Engineer: The target is an RxLR effector protein from Phytophthora parasitica, possibly just one domain of it. Its sequence is: MGVTMSSNPTSEGKRSSKRVLRTRISEERNFNAPALEKLLDIAKANERIRQWKASGLTTDDVFNFVKVNEASVKLLHDHDFKLWTKFVANGNPHNPEAEIVAFLTQRFDEAKVATMLEKATRKWDADKSVTDLQNALFSKWYNERKLPTKIIDNVFKLSKTEWLGTPAQKVFVSYMAYLKKFHRGLPDFKRAR

The starting design is a 63-residue minibinder: MISKEELIKLIEKLWKRAEKEADEDEEFVYDYIIFLLVFSLDNPGKNGNKGVIKIIIKFFKKN

Predicted starting complex, target first:
Amino acid sequence: MGVTMSSNPTSEGKRSSKRVLRTRISEERNFNAPALEKLLDIAKANERIRQWKASGLTTDDVFNFVKVNEASVKLLHDHDFKLWTKFVANGNPHNPEAEIVAFLTQRFDEAKVATMLEKATRKWDADKSVTDLQNALFSKWYNERKLPTKIIDNVFKLSKTEWLGTPAQKVFVSYMAYLKKFHRGLPDFKRAR
Amino acid sequence: MISKEELIKLIEKLWKRAEKEADEDEEFVYDYIIFLLVFSLDNPGKNGNKGVIKIIIKFFKKN
Repeated sequence: MGVTMSSNPTSEGKRSSKRVLRTRISEERNFNAPALEKLLDIAKANERIRQWKASGLTTDDVFNFVKVNEASVKLLHDHDFKLWTKFVANGNPHNPEAEIVAFLTQRFDEAKVATMLEKATRKWDADKSVTDLQNALFSKWYNERKLPTKIIDNVFKLSKTEWLGTPAQKVFVSYMAYLKKFHRGLPDFKRAR
Repeated sequence: MISKEELIKLIEKLWKRAEKEADEDEEFVYDYIIFLLVFSLDNPGKNGNKGVIKIIIKFFKKN
């Protein structure tokens, strides 16, 4: 263990000693190993983002590292996609979700993006990041003056008889719920008197 | 009690009417009415079916 000339190994012996100590602490105290892993993951992500910015990469350039080439729940779980969203947020801290959704709907079929986000919200009821992306898509449609039936016609391209019982119906319902919550009070039909 | 098939036909009828007749403010109202009918499809036997039908009749009188 020597002595000497350890210029390269970040000291294999030192790492062995640290590894033994961490193992004992975890076993005896149930120490916050998951919290430490999360901090290390954040540090790795921040370092990669710094390297990409120093290299002058654009959001398009960084998305080329994402190997999943489909708008599906698999994309949302992909590590490189998640890192890409953090890169976008670093460069646009004010409204990163709008930029992400605009990019996704330009690169992928918009109906598939909408379906992907709707499916993901059902699996991740507590996951705010997916809900924020879906709200950004609905905000985009609202600003384009595309109300829910217009989305069925223009985005899903389904007839008035074909859309019921499909994923488009679920997106329609979620979009109407968004509009009721955030942008328009609907007339109160039940109070008609 | 309105059947599932009759609900689907009503949804289509209201959507076609909205495309032909609705102004900008009315488009939102028609989409909300269609939403209520879609809810009734997924939740048959709830008391909302009759209430939704009455609401639709009231909005047709607007014309």

How does it sit on the target?

Analyst: It binds through its first two helices in the model. Residues numbered up to 63 here are the binder's, and higher numbers are the target's. From helix 1, Trp15 lies against Thr149, Ile152, Lys160 and Trp163. From helix 2, Phe28, Tyr32, Ile34 and Phe35 cover a largely hydrophobic surface that includes Leu147, Phe172 and Met176. Asp31 hydrogen-bonds to Thr149, and Asp42 to Gln169. Every structure, and every gain, loss or tie, is a computational estimate rather than a measurement.

Engineer: We are deciding which designs to keep. Should a candidate with Trp15 to Tyr and Tyr32 to Val bind worse than the start?

Analyst: Yes, far worse by prediction. Trp15 had its contacts around Trp163, and Tyr32 lay against Met176, Lys180 and Phe189. Both side chains shrink, and no reliable pose emerges to show which change matters. The start remains the current lead.

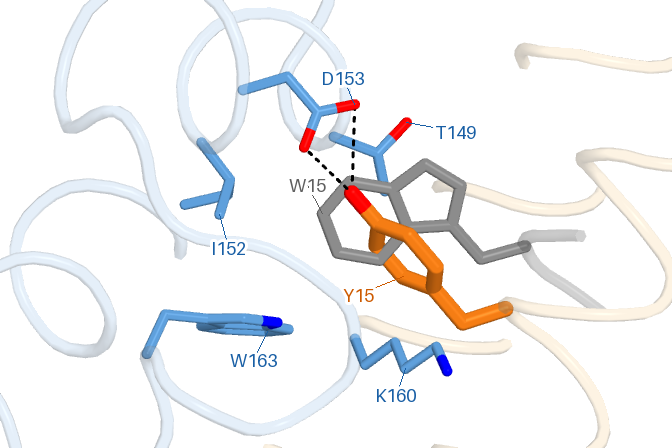
Trp15 to Tyr near the target's Ile152, Lys160 and Trp163, with the old side chain gray, the new one orange and target residues blue. In every panel, a dashed line is a polar contact in that particular model; only those that persist from model to model count as bonds in the text.

Engineer: Does binding survive Glu12 to Asn with Ile34 to Leu?

Analyst: No, predicted binding weakens sharply. Glu12 rested on Lys160, and Ile34 on Trp163 and Phe172. Asn removes a charge and Leu branches differently, but the pose is too uncertain to trace either effect.

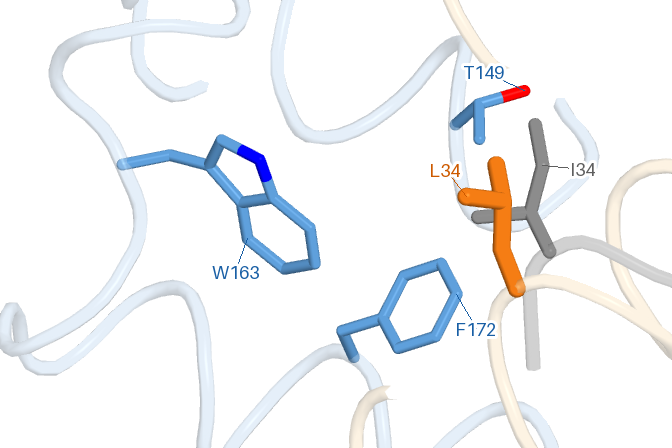
Ile34 to Leu beside the target's Thr149, Trp163 and Phe172.

Engineer: Which way does affinity move with Asp31 to Phe and Phe35 to Gly?

Analyst: Steeply downward in the prediction, with no dependable pose. Phe cannot make Asp31's side-chain hydrogen bonds to Thr149. Gly removes the ring covering Phe172, Val173 and Met176, and tends to loosen helices. Either could be costly.

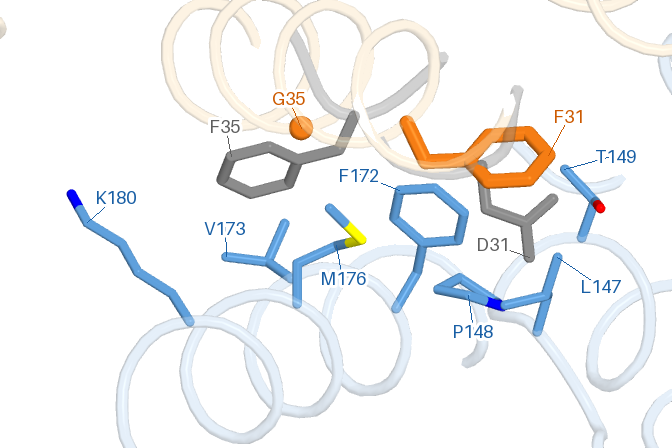
Asp31 to Phe and Phe35 to Gly, with the target's Thr149, Phe172, Val173 and Met176.

Engineer: Should Glu27 to Asp with Asp42 to Trp bind worse than the current lead?

Analyst: Yes, it is expected to be much worse. Position 27 only grazes the target either way. Trp42 leans on Gln169 where Asp42 made a hydrogen bond, and Leu41 leaves Leu164. Bulk may be a poor substitute for that polar contact.

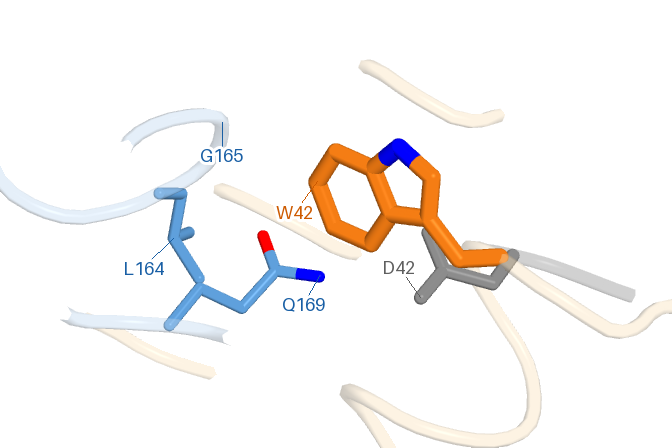
Asp42 to Trp near the target's Leu164, Gly165 and Gln169.

Engineer: Does binding hold up with Ile11 to Phe and Lys58 to Phe?

Analyst: No, computed binding falls heavily, and the binder finds no convincing placement. Ile11 only brushed Trp163 and Leu164, while Lys58, in helix 3, had no lasting target contact. Those contacts don't explain the loss.

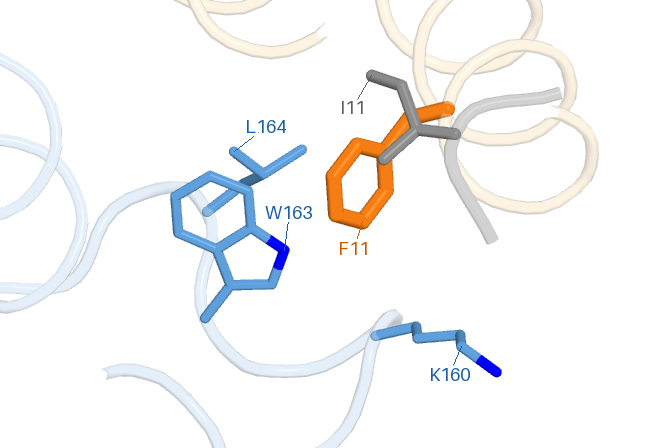
Ile11 to Phe near the target's Lys160, Trp163 and Leu164.

Engineer: Where does affinity go with Trp15 to Phe and Tyr32 to Asn?

Analyst: Upward, by prediction, making this the current lead. Phe15 keeps the tryptophan's partners and adds Ser159. Asn32 gives up Phe189 but stays on Met176 and hydrogen-bonds to Lys180. Elsewhere, Ala18 meets Thr149 and Glu21 gains a backbone hydrogen bond to Lys150, though Glu19 loses its salt bridge to Lys160.

Compared with the earlier Tyr and Val pair, this suggests a ring without a hydroxyl suits position 15, or a polar side chain suits position 32, or both.

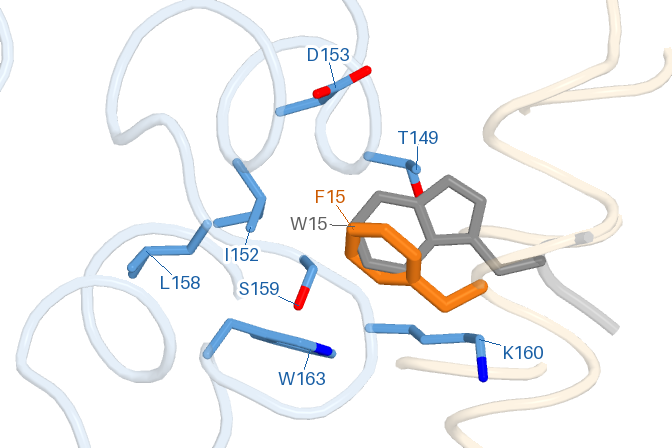
Trp15 to Phe among the target's Thr149, Ile152, Ser159, Lys160 and Trp163.

Engineer: Should adding Glu12 to Lys and Phe28 to Gln make it bind worse?

Analyst: Yes, predicted binding is far worse, without a trustworthy pose. Glu12 lay against Lys160 and Thr161, so Lys could bring charge repulsion. Gln puts a polar group where Phe28 covered Leu147, Met176 and Leu179.

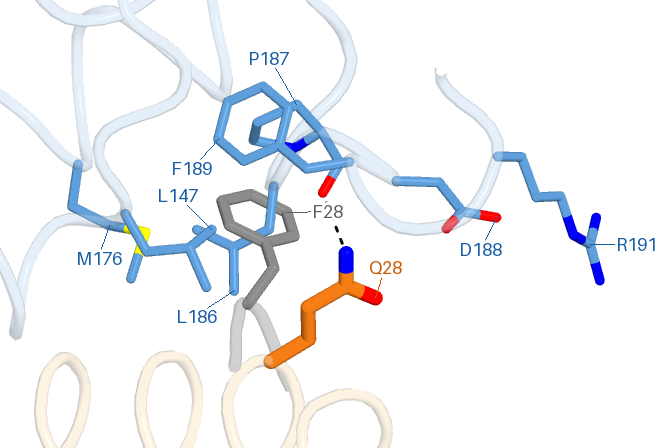
Phe28 to Gln near the target's Leu147, Met176 and Leu186.

Engineer: Does binding survive Phe28 to Leu with Phe35 to Trp?

Analyst: No, it weakens greatly in the model. Leu28 keeps Leu147 and finds Phe189, but loses Met176 and Leu179. Trp35 touches Val173, Met176 and Lys180, just as Phe35 does in the current lead. Hydrophobicity alone may be insufficient at position 28, though Trp's bulk could also contribute.

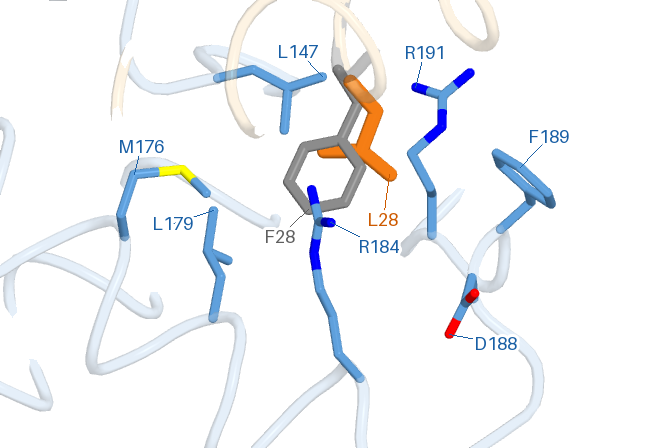
Phe28 to Leu with the target's Leu147, Met176, Leu179 and Phe189.

Engineer: Which direction does affinity take with Glu24 to Asp and Asp31 to His?

Analyst: Far downward, as computed, and the pose is unresolved. Glu24 formed a salt bridge with Arg145, which a shorter acid may struggle to reach. His replaces the compact Thr149 partner with a larger ring.

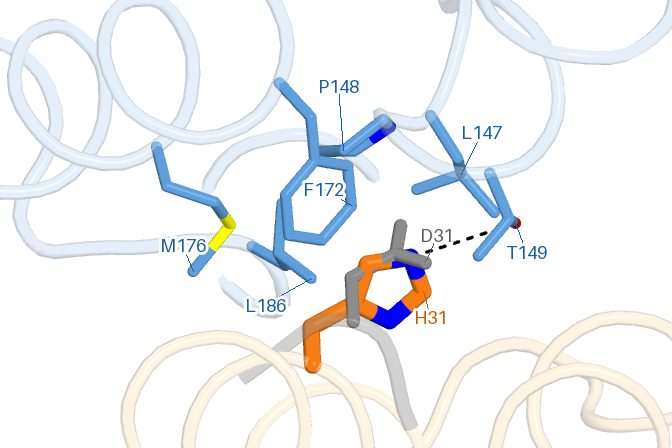
Asp31 to His near the target's Pro148, Thr149 and Met176.

Engineer: Should Glu19 to Asp with Phe28 to Tyr bind worse than the current lead?

Analyst: Yes, much worse by prediction. Asp19 gains a salt bridge with Lys160, though it remains near the like-charged Asp153. Tyr28 keeps Leu147 but trades Met176 and Leu179 for Leu186 and Pro187. As with Leu28, leaving that hydrophobic patch may be the cost.

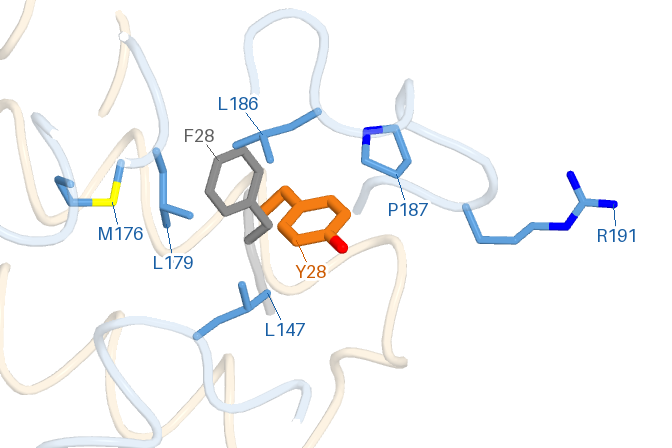
Phe28 to Tyr with the target's Leu147, Met176, Leu179, Leu186 and Pro187.

Engineer: Does binding stay intact with Asp31 to Val and Ile34 to Leu?

Analyst: No, a large loss is predicted. Val31 touches Leu147, Pro148, Thr149 and Met176, but the hydrogen bonds to Thr149 disappear. Leu34 loses Trp163 and only skims Thr149 and Phe172. The added nonpolar contact apparently cannot make up for these losses.

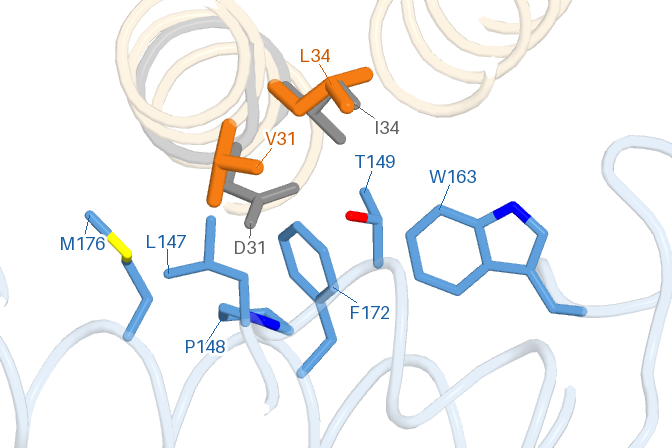
Asp31 to Val and Ile34 to Leu, with the target's Thr149, Trp163, Phe172 and Met176.

Engineer: How does affinity move with Glu27 to Ile and Asp31 to His?

Analyst: Downward in the prediction, though less steeply. In the current lead, Glu27 makes a salt bridge with Lys150 and a hydrogen bond to its backbone. Ile27 loses both and lies on Leu147 and Phe189. His31 preserves the Thr149 hydrogen bonds and adds packing, but the binder shifts and Glu24 ends up near the like-charged Asp188. Those hydrogen bonds alone seem not to be enough.

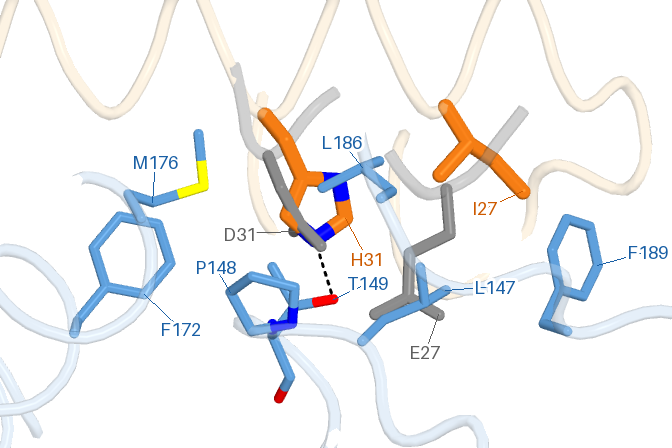
Asp31 to His and Glu27 to Ile, with the target's Leu147, Thr149, Met176 and Phe189.

Engineer: Should Ala18 to Leu with Val38 to Ala bind worse?

Analyst: Yes, the model has it far worse and cannot place it reliably. Ala18 sat against Thr149, where Leu may crowd. Val38 rested on Gln169, where Ala may leave a gap.

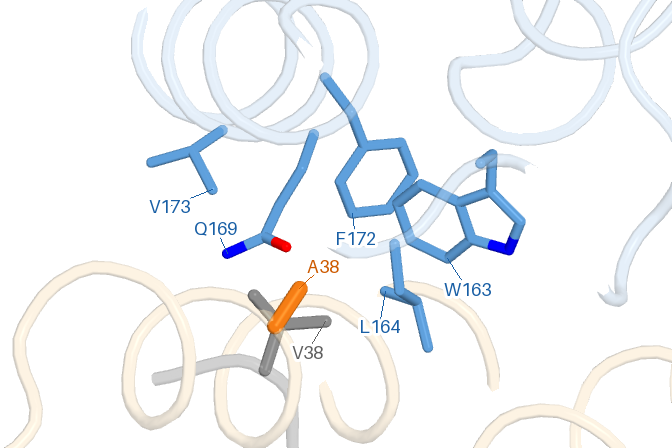
Val38 to Ala near the target's Trp163, Gln169 and Phe172.

Engineer: Does binding survive Glu12 to Gln and Asp31 to Ser?

Analyst: No, expected binding drops severely. Gln12 keeps Thr161 but loses Lys160. Ser31 stays on Pro148 without the hydrogen bonds to Thr149, although Glu27 picks one up. Both mutations remove an acid, so polarity alone may not suffice.

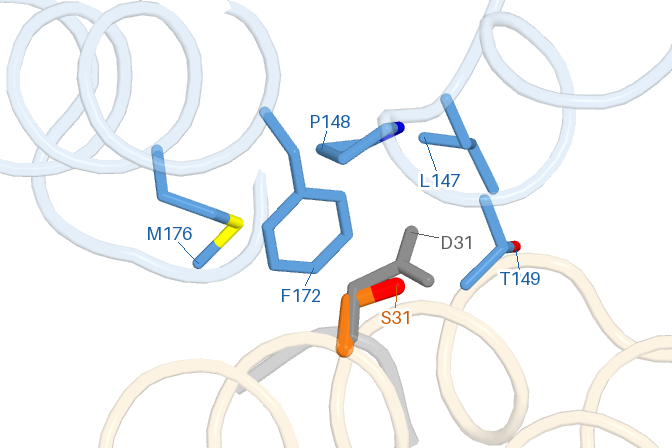
Asp31 to Ser near the target's Pro148 and Thr149.

Engineer: Which way does affinity go with Asp25 to Arg and Phe35 to Tyr?

Analyst: Upward in the prediction, so this becomes the current lead. Asp25 had no stable contact, whereas Arg25 brushes Pro187, Asp188 and Phe189. A positive charge may suit the neighborhood of Asp188, though no salt bridge appears. Tyr35 keeps Val173, Met176 and Lys180. Glu24 also gains Leu147, and Glu27 hydrogen-bonds to the Thr149 backbone. Neither mutation can be credited alone.

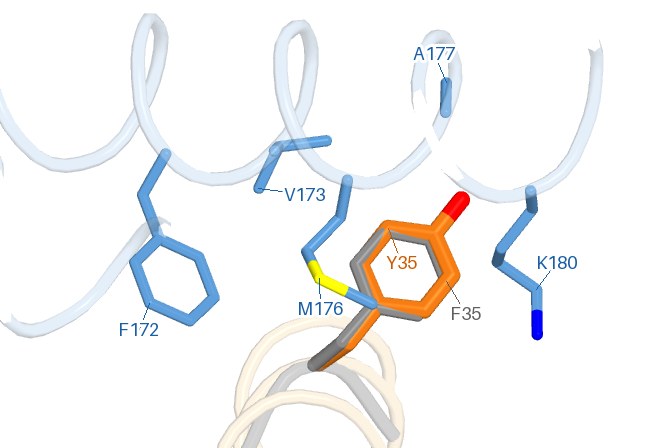
Phe35 to Tyr beside the target's Val173, Met176 and Lys180.

Engineer: Should Ile55 to Glu with Lys62 to Arg bind worse than that?

Analyst: No, about the same by prediction. Both sit in helix 3, without steady target contact before or after, which probably explains the tie. The current lead stays.

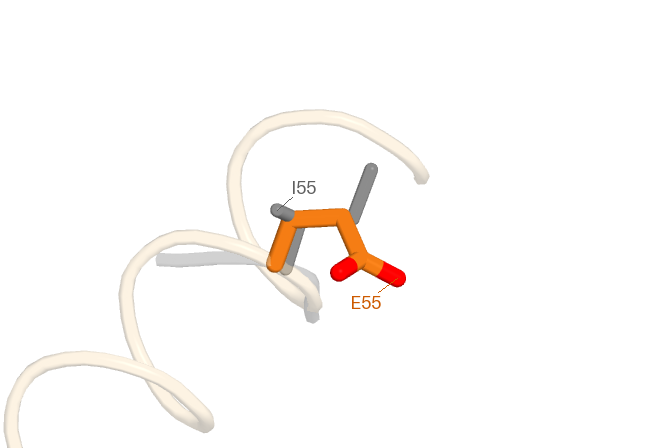
Ile55 to Glu, with no target residue near enough to draw.

Engineer: Does binding survive Arg25 to Pro with Asp42 to Asn?

Analyst: No, predicted binding weakens greatly. Asn42 retains the hydrogen bond to Gln169. Pro25 lies on Leu147, away from the loop around Asp188, while Glu24 stops packing against Arg145 and Glu21 loses its bond to Lys150. Proline's rigid backbone may reposition the start of helix 2, though the lost charge at position 42 could also matter.

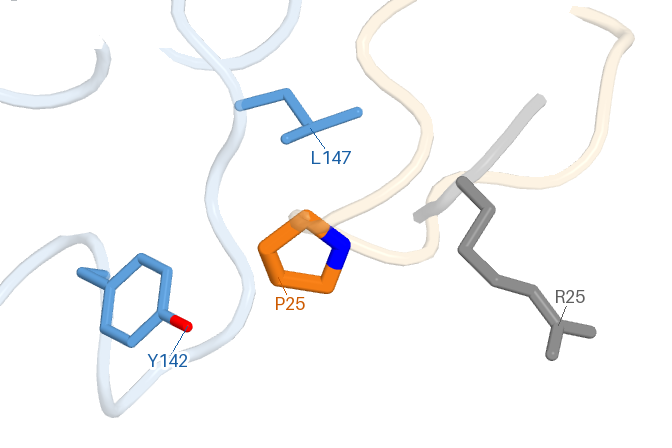
Arg25 to Pro near the target's Tyr142 and Leu147, with the old binder overlaid on the new pose.

Engineer: Which design comes out best overall?

Analyst: The one carrying Trp15 to Phe, Asp25 to Arg, Tyr32 to Asn and Phe35 to Tyr. It is predicted to bind better than the start, with a confidently modelled interface: MISKEELIKLIEKLFKRAEKEADEREEFVYDNIIYLLVFSLDNPGKNGNKGVIKIIIKFFKKN

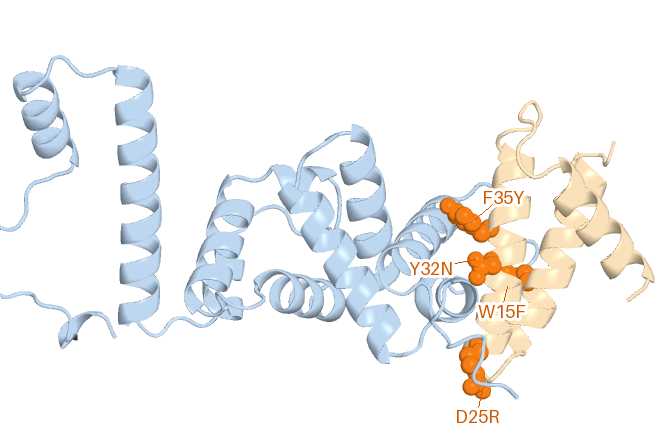
The final complex, with the target pale blue, the binder pale orange and side chains that differ from the start as orange spheres.

Engineer: So what does this target want from a binder?

Analyst: The predictions favor closely fitted hydrophobic side chains interspersed with specific polar ones, though the mutations came in pairs, so each preference is an inference. They favor Phe15 against Ile152 and Trp163, Phe28 on Leu147, Met176 and Leu179, Ile34 on Trp163 and Phe172, and Tyr35 over Val173 and Met176. Small Ala18 and branched Val38 fill out that face.

Among polar residues, they favor Asp31 at Thr149, Asn32 at Lys180 and Asp42 at Gln169. Glutamates at positions 12, 24 and 27 sit by the target's Lys160, Arg145 and Lys150, and Arg25 lies near Asp188.

They argue against replacing Asp31 or Phe28, since every candidate doing so fares worse, even with similar side chains. Also avoid removing the acid at position 12, Leu at 34, Gly or Trp at 35, and Pro at 25. Helix 3 makes no steady contact with the target and offers no predicted gain in these candidates.